The starting design is a 74-residue minibinder that lies against a type 1 fimbrial protein from Dyella, pairing its strands with those of the target. Every structure and every effect on binding described here comes from computation rather than measurement.

The target, possibly one domain of the full protein: MGTHMNSEMTGPDTFTSATGFSISLNDCPAGMDSIQYQIDPVTSVVNSANSVVALDGSSTATGVGIQLLDNKGTAALPLSTPITFHGYNQNVGGNYSIPLKARYYQTGDRVGAGKANTSVTFTMAYD

The starting binder: MLSVEEVEEIFEEYGEDAVEVIEERLSEEDKEAFREESVVARSDDGRILYYGPLSYSEKKGRRIFRYFLRFVLN

A model of the two together, with the target as the first chain:
Amino acid sequence: MGTHMNSEMTGPDTFTSATGFSISLNDCPAGMDSIQYQIDPVTSVVNSANSVVALDGSSTATGVGIQLLDNKGTAALPLSTPITFHGYNQNVGGNYSIPLKARYYQTGDRVGAGKANTSVTFTMAYD
Amino acid sequence: MLSVEEVEEIFEEYGEDAVEVIEERLSEEDKEAFREESVVARSDDGRILYYGPLSYSEKKGRRIFRYFLRFVLN
């Protein structure tokens, strides 16, 4: 990470470039009808239409939240609802990865720099 | 089963050791359910999301696992 960044957040409802992350699912059994997952924020939802959640109490940044996105970074990841994992091959099971993205999302009139952390619960269900 | 608040306190107190502490504090029922289940979260830029098992339940043949994930994004 360089320190040469220009500000990507230029007003409310603007955002940074998205960072990819993945959740690895190991040793999934064969023969299940589906794998579903659900992400629930621990903090408040600041912008439900865009899946923006508040930073946690250890954070010092202001005027920003964290937006959760699908793997392409183009659609808000639905929160608090089951999502079918489409990569599951029920004939063989095995190891899988759920690729997702996250970014800072400007929620206030100004961004105050600082530590920006949040927490969620991740629920996985085998059917 | 651990509450979200308890897990959060453990992460604040123990940092990188928190997952081990959480695993020690799980009920015996939860420990058995999580014995071979593994969920790991990683970011593409090399930062690691902290995680820890939270609870297990089973209803009508559905096995449901919950994990606490913490995003440490700069």
């Amino acid at each position: 990470m360089g320190t040469h960044m220009n500000s990507e957040m230029t007003g409310p409802d603007t955002f940074t470039s998205a960072t990819g992350f993945s959740i690895s699912l190991n040793d999934c059994p064969a023969g299940m009808d589906s794998i579903q997952y659900q992400i629930d924020p621990v903090t408040s939802v600041v912008n439900s239409a865009n899946s923006v959640v508040a930073l946690d109490g250890s954070s010092t940044a202001t005027g920003v939240g964290i937006q959760l996105l699908d793997n392409k970074g183009t659609a808000a990841l639905p929160l608090s609802t089951p999502i079918t994992f489409h990569g599951y091959n029920q004939n063989v099971g095995g190891n899988y990865s759920i690729p997702l993205k996250a970014r800072y999302y400007q929620t206030g009139d100004r961004v105050g720099a600082g530590k920006a952390n949040t927490s969620v619960t991740f629920t996985m269900a085998y059917d | 089963m651990l509450s979200v608040e308890e897990v959060e306190e453990i992460f604040e107190e123990y940092g990188e050791d928190a997952v081990e502490v959480i695993e020690e504090r799980l009920s015996e029922e939860d420990k058995e359910a999580f014995r071979e289940e593994s969920v790991v979260a990683r970011s593409d830029d090399g930062r690691i999301l902290y995680y820890g098992p939270l609870s297990y339940s089973e209803k009508k043949g559905r096995r449901i696992f919950r994990y606490f994930l913490r995003f440490v994004l700069n």

The binder's first strand and its flanking loops form backbone hydrogen bonds along the target from Gly20 to Asn26, and its third strand does the same from the target's Thr118 to Tyr126. Along that third strand and just beyond it, the binder's Phe65, Tyr67, Leu69, Phe71 and Leu73 rest against largely hydrophobic target side chains. Each round mutates the running best, initially this design.

What happens with glutamate in place of Arg63, histidine in place of Tyr67 and tyrosine in place of Phe68, all in the binder's third strand? The variant scores below the start. Originally, Arg63 pairs its backbone with the target's Tyr126, Tyr67 lies against the target's Phe122, and Phe68 touches the target's Val42 and Ser119. More polar rings may suit these surfaces less well, but the variant cannot be placed reliably, so its contacts are unknown.

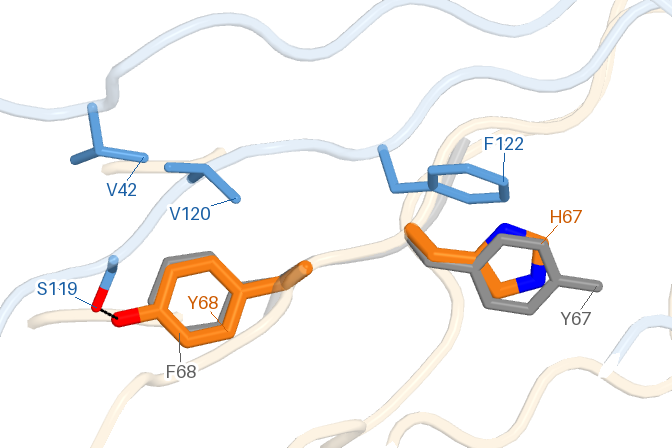
Tyrosine in place of Phe68 and histidine in place of Tyr67, with old side chains gray, new ones orange, and the target's Val42, Ser119, Val120 and Phe122 blue. Only one of the repeated predictions is pictured each time, with dashes for its possible hydrogen bonds; the discussion ignores those that don't recur across predictions.

How does the binder fare with proline in place of Ser38 and aspartate in place of Phe71? Predicted binding is weaker than the start's, and no dependable pose emerges. Ser38, in a loop, hydrogen-bonds to the target's Asn26, while Phe71 nestles among the target's Phe21, Leu68, Thr118 and Val120. Proline lacks a backbone amide hydrogen, and aspartate is costly to bury among hydrophobic groups, so either could be responsible.

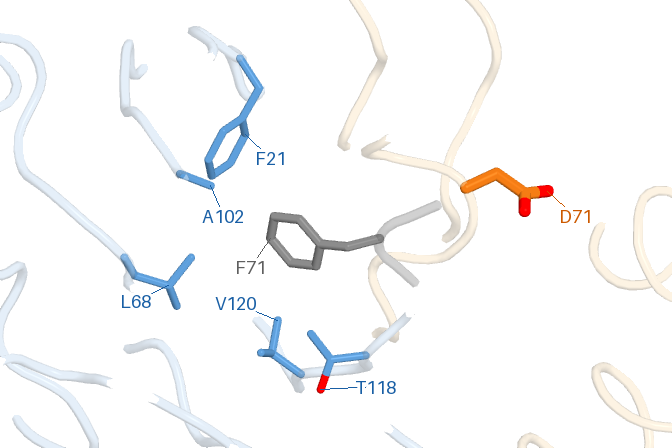
Aspartate in place of Phe71, overlaid on the earlier pose near the target's Phe21, Leu68 and Val120.

What about leucine in place of Phe65, phenylalanine in place of Tyr67 and aspartate in place of Arg70? This scores below the start, and its position on the target is uncertain. The original rings lie against the target's Tyr126 and Phe122, while Arg70 forms a salt bridge with the target's Asp56. Lost aromatic surface or repulsion between aspartates might contribute.

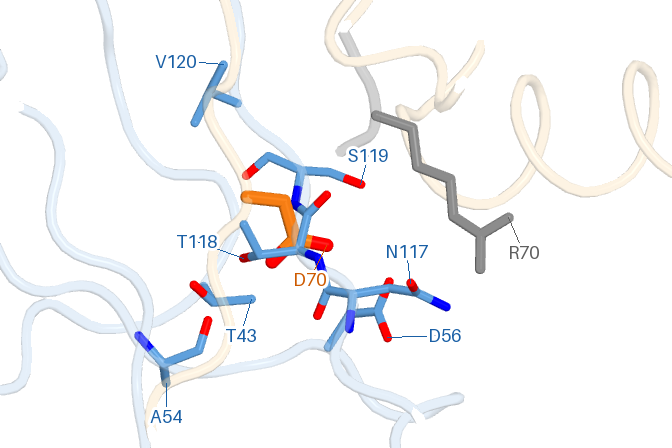
Aspartate in place of Arg70, superimposed on the earlier pose beside the target's Asp56, Asn117 and Ser119.

What comes of tyrosine in place of Glu37 and glutamate in place of Arg42? Predicted binding is far stronger, and the variant becomes the running best. Loop residue Glu37 offers a hydrogen bond to the target's Tyr126, whereas tyrosine rests against both that ring and the target's Pro29. Position 42, in the first strand, keeps its backbone bond to the target's Ser22. Aromatic rings fit well against proline and other rings, making Tyr37 a plausible cause, though the mutations are not tested separately.

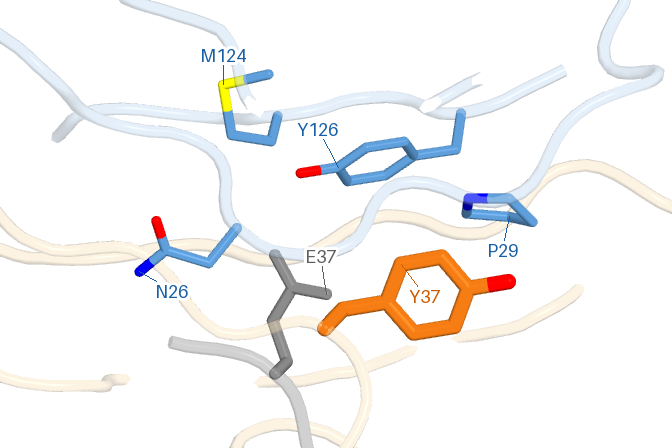
Tyrosine in place of Glu37, with the target's Asn26, Pro29, Met124 and Tyr126.

What does phenylalanine in place of Tyr50 do? It scores far below the running best and is dropped. Neither ring at this second-strand position keeps steady contact with the target. Elsewhere, the binder's Ser43 and Ile48 actually gain contact with the target's Phe21, so the contacts do not explain the loss.

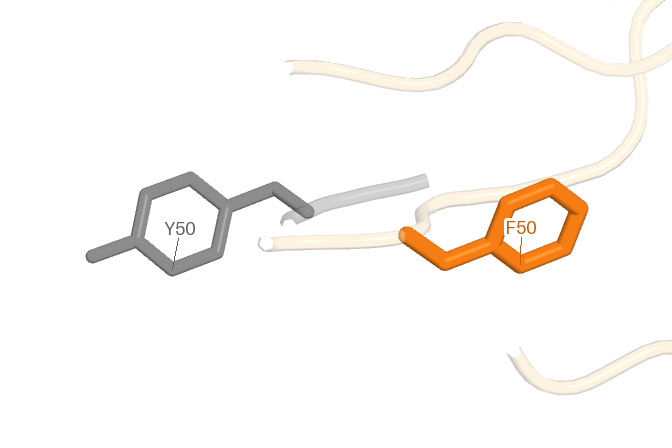
Phenylalanine in place of Tyr50, with no target residue near enough to draw.

And if phenylalanine in place of Tyr50 comes with alanine in place of Val7 and tyrosine in place of Ile48? The combination scores above the running best, and all three mutations carry forward. Position 7 is in the first helix and position 48 in a loop, and none of the three residues steadily touches the target, before or after. The binder's Phe68 regains contact with the target's Ser119, but it also does so in the previous round. A mutation's effect may therefore depend on what accompanies it within the binder.

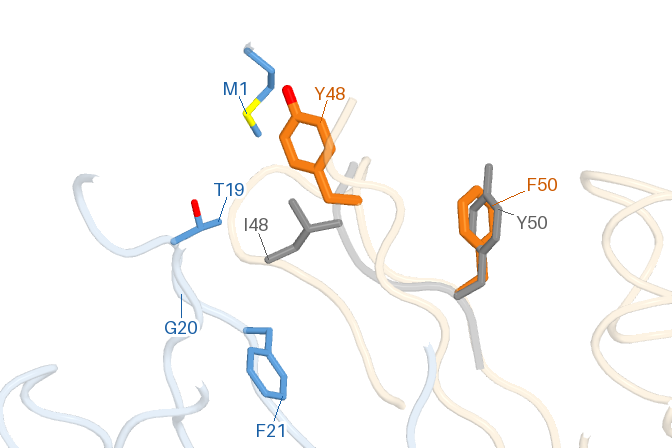
Tyrosine in place of Ile48 and phenylalanine in place of Tyr50, with the target's Met1, Thr19, Gly20 and Phe21.

Where do arginine in place of Glu8, lysine in place of Arg66 and leucine in place of Arg70 leave the design? It scores about level with the running best, which stays. In the first helix, position 8 sheds a like-charge encounter with the target's Asp56 but loses a hydrogen bond to the target's Ser119. Lys66 still touches the target's Thr123. Leu70 only grazes the surface, giving up arginine's bonds to the target's Asp56 and Ser58. Gains and losses may cancel, or all may be small.

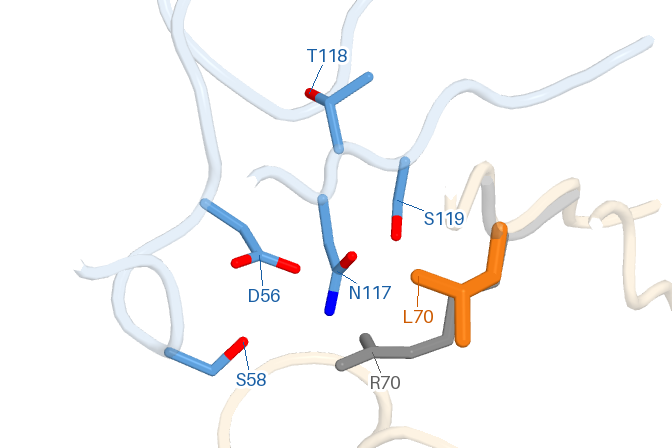
Leucine in place of Arg70, near the target's Asp56, Ser58 and Ser119.

What follows from phenylalanine in place of Tyr37, glutamine in place of Arg66 and arginine in place of Leu69? Predicted binding becomes far weaker, with no trustworthy pose. In the running best, Tyr37 meets the target's Pro29 and Tyr126, Arg66 its Thr123, and Leu69 its Val120 and Phe122. Putting a charge on that last, hydrophobic patch is a likely problem, though the other mutations may share the blame.

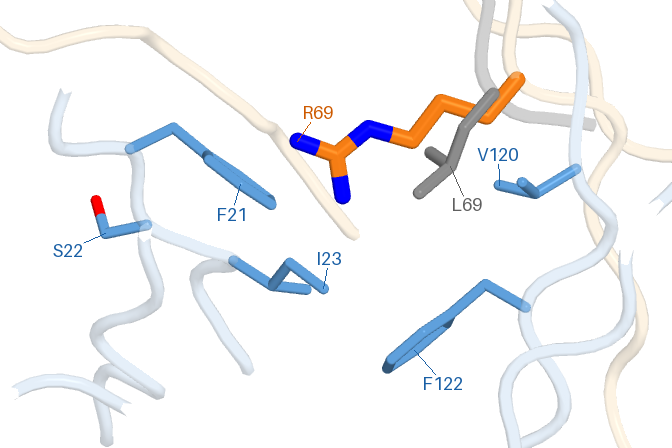
Arginine in place of Leu69, with the target's Phe21, Ile23, Val120 and Phe122.

How do glutamine in place of Val4 and aspartate in place of Glu12, both in the first helix, compare? Predicted binding is essentially unchanged, and neither is kept. Gln4 retains contact with the target's Val42 and adds hydrogen bonds to its Thr121 and the backbone of its Val120. The shorter Asp12 loses a faint touch on the target's Ser58. The new bonds may do little more than replace bonds to water.

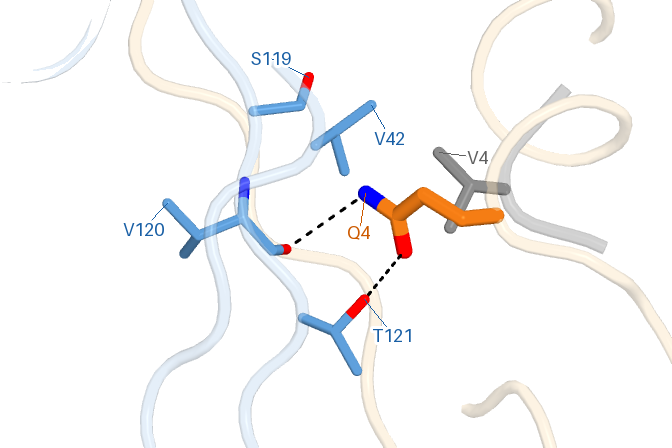
Glutamine in place of Val4, beside the target's Val42, Val120 and Thr121.

What is the effect of methionine in place of Ile22? The variant scores above the running best and takes over. Neither side chain at this second-helix position holds a contact with the target, so the interface offers no explanation. Flexible methionine might sit more comfortably within the binder's own fold.

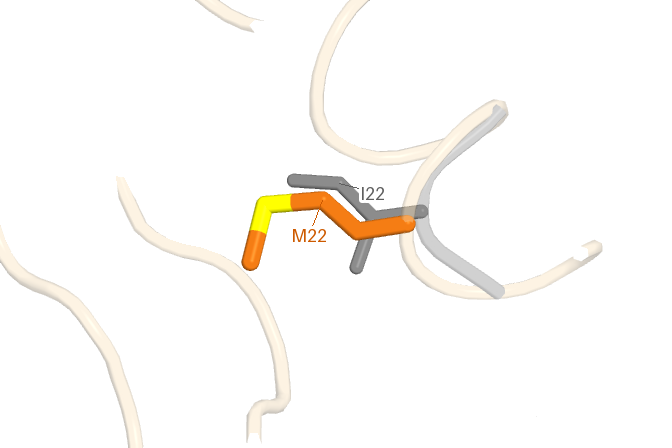
Methionine in place of Ile22, with no target residue within drawing range.

What happens with histidine in place of Tyr37 and phenylalanine in place of Leu73? Predicted binding weakens. His37 hydrogen-bonds to the target's Tyr126 and touches its Met124, but no longer covers its Pro29. In the binder's tail, Phe73 stays against the target's Ile66 and Tyr104, while its backbone bond switches from Tyr104 to the target's Ala116. The binder's Phe71 also loses contact with the target's Val120, suggesting that the bulkier tail may shift the strand.

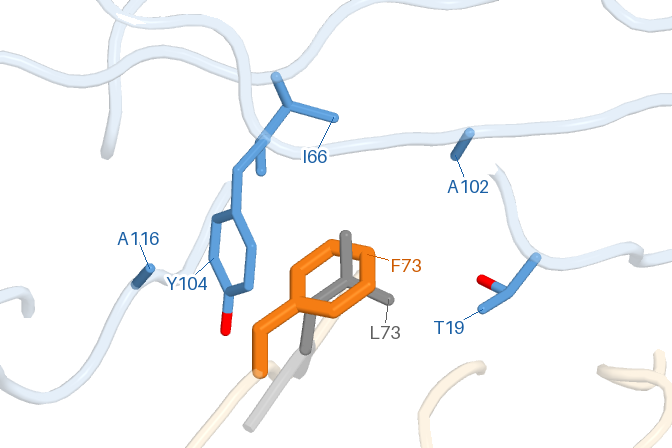
Phenylalanine in place of Leu73, among the target's Ile66, Tyr104 and Ala116.

How about valine in place of Tyr37, leucine in place of Phe65 and phenylalanine in place of Tyr67? Together they score far below the running best. Leu65 and Phe67 preserve their backbone pairing and their contacts with the target's Tyr126 and Phe122, but Val37 does not reach the target's Pro29. The binder's Ser38 also loses a hydrogen bond to the target's Asn26. Removing both rings beside the target's Tyr126 may leave a poorer fit even where contact persists.

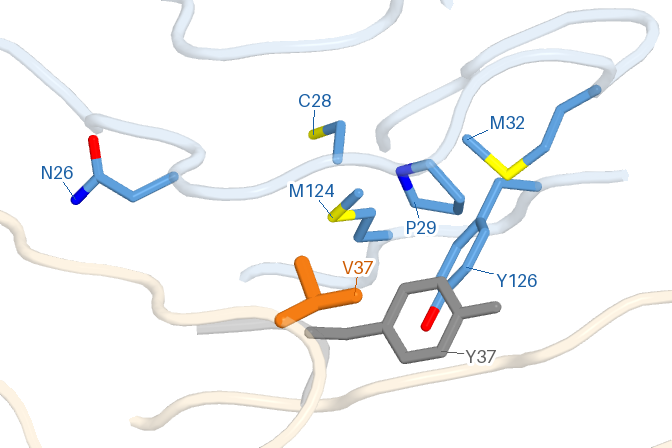
Valine in place of Tyr37, with the target's Pro29, Met124 and Tyr126.

What does glutamate in place of Arg62 bring? The variant scores about the same as the running best and is not adopted. This third-strand position trades a salt bridge with the target's Asp127 for a like-charge approach, and gains contact with its Ala125. The binder's Arg70 also loses its bonds to the target's Asp56 and Ser58. These salt bridges apparently contribute little, perhaps because water screens the charges.

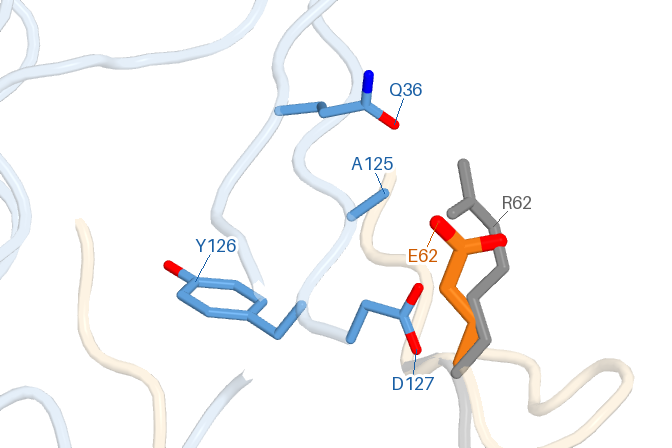
Glutamate in place of Arg62, near the target's Gln36, Ala125 and Asp127.

How does the design respond to histidine in place of Tyr67 and methionine in place of Phe68? Weaker predicted binding results. His67 still pairs with and touches the target's Phe122, and Met68 reaches the target's Val42 as well as its Ser119. Farther along, however, Phe71 loses the target's Val120, and Leu73 its backbone bond to the target's Tyr104. Histidine's smaller, more polar ring may be a poorer partner for phenylalanine, but its effect is not isolated.

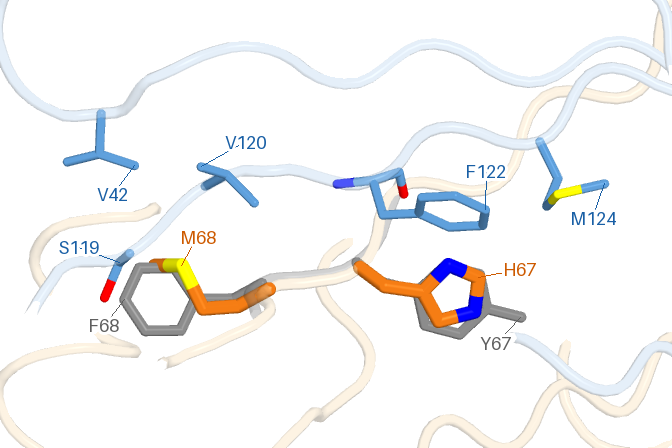
Histidine in place of Tyr67 and methionine in place of Phe68, with the target's Val42, Ser119 and Phe122.

What comes of glutamate in place of Tyr37, restoring the starting residue, with proline in place of Leu73? The pair scores below the running best. Glu37 touches and hydrogen-bonds to the target's Tyr126 but misses its Pro29. Pro73 meets the target's Met1 and Tyr104, yet gives up the backbone bond to the latter and contact with the target's Ile66. Reduced hydrophobic coverage at either end of the interface could account for this.

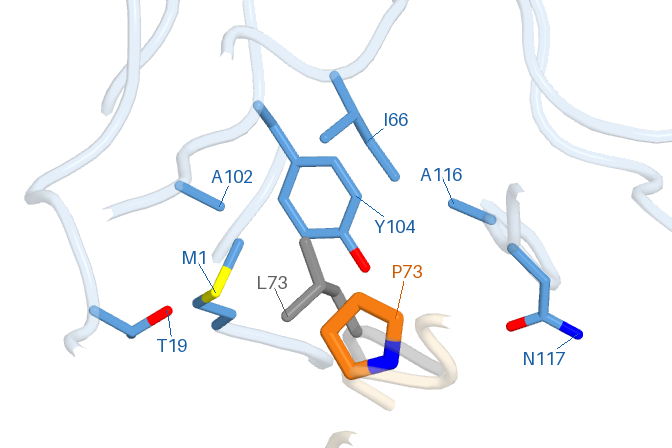
Proline in place of Leu73, with the target's Met1, Ile66 and Tyr104.

Where do isoleucine in place of Ala41, phenylalanine in place of Tyr67 and arginine in place of Leu69 lead? Predicted binding is far weaker. In the first strand, Ile41 reaches the target's Ile23 and Phe122, where alanine only skims the surface. Positions 67 and 69 keep their backbone bonds, but Phe67 no longer rests on the target's Phe122, nor Arg69 on its Val120. Charge in a hydrophobic site is again suspect, and the larger Ile41 may crowd its neighbours.

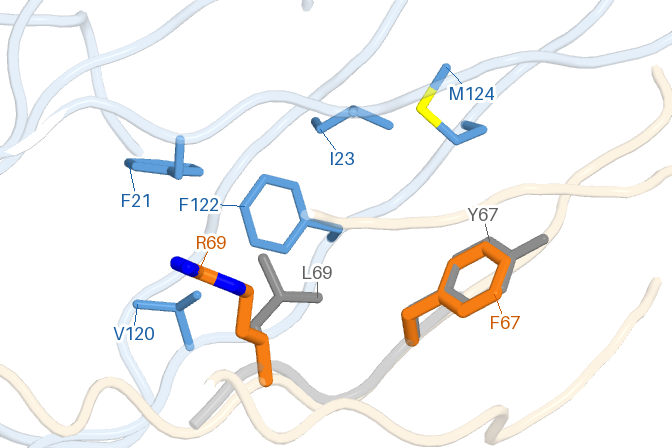
Arginine in place of Leu69 and phenylalanine in place of Tyr67, near the target's Phe21, Val120 and Phe122.

What about isoleucine in place of Val39, tyrosine in place of Arg63 and serine in place of Arg66? This variant scores far below the running best. Ile39, in the first strand, turns glancing contact into packing against the target's Leu25 and Met124. Tyr63 adds side-chain contact with the target's Met32 and Tyr126, and Ser66 exchanges packing for a hydrogen bond at the target's Thr123. Meanwhile, Val72 loses the target's Asn117, and Leu73 its bond to the target's Tyr104. Added bulk at one end might unsettle the other, though the contacts hardly explain so large a drop.

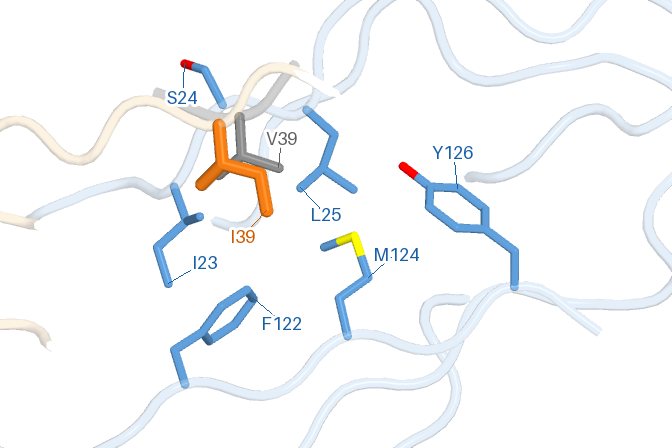
Isoleucine in place of Val39, beside the target's Leu25, Met124 and Tyr126.

The overall best is the design from the round that introduces methionine in place of Ile22, and its predicted binding is far stronger than the start's. It also carries alanine in place of Val7, tyrosine in place of Glu37, glutamate in place of Arg42, tyrosine in place of Ile48 and phenylalanine in place of Tyr50.

Its sequence: MLSVEEAEEIFEEYGEDAVEVMEERLSEEDKEAFREYSVVAESDDGRYLFYGPLSYSEKKGRRIFRYFLRFVLN

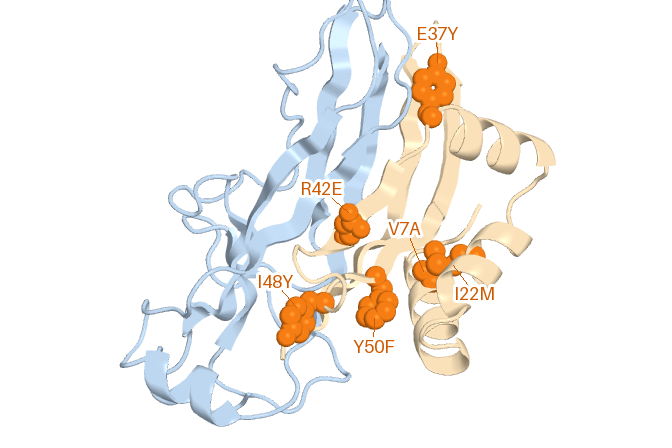
The whole final complex, with the target pale blue, the binder pale orange and side chains that differ from the start as orange spheres.

For this target, the predictions favor a binder that pairs its backbone along both target strands and covers the adjoining hydrophobic surface. In the confidently modelled final interface, binder positions 38, 40, 42 and 44 pair along one side, and 63, 65, 67, 69 and 71 along the other.

The favored side chains are Tyr37 against the target's Pro29 and Tyr126, Phe65 against its Tyr126, Tyr67 against its Phe122, Leu69 against its Val120 and Phe122, Phe71 among its Phe21, Leu68 and Val120, and Leu73 against its Ile66 and Tyr104. The predictions argue against charge at binder positions 69 and 71, smaller side chains at 37, 65 and 67, and proline or phenylalanine at 73, although all this evidence comes from combined mutations. The salt bridges from binder positions 62 and 70 appear negotiable, and extra contacts alone do not ensure stronger predicted binding. Positions without steady target contact, such as the binder's 22 and 50, also matter in the predictions and deserve testing both alone and in combination.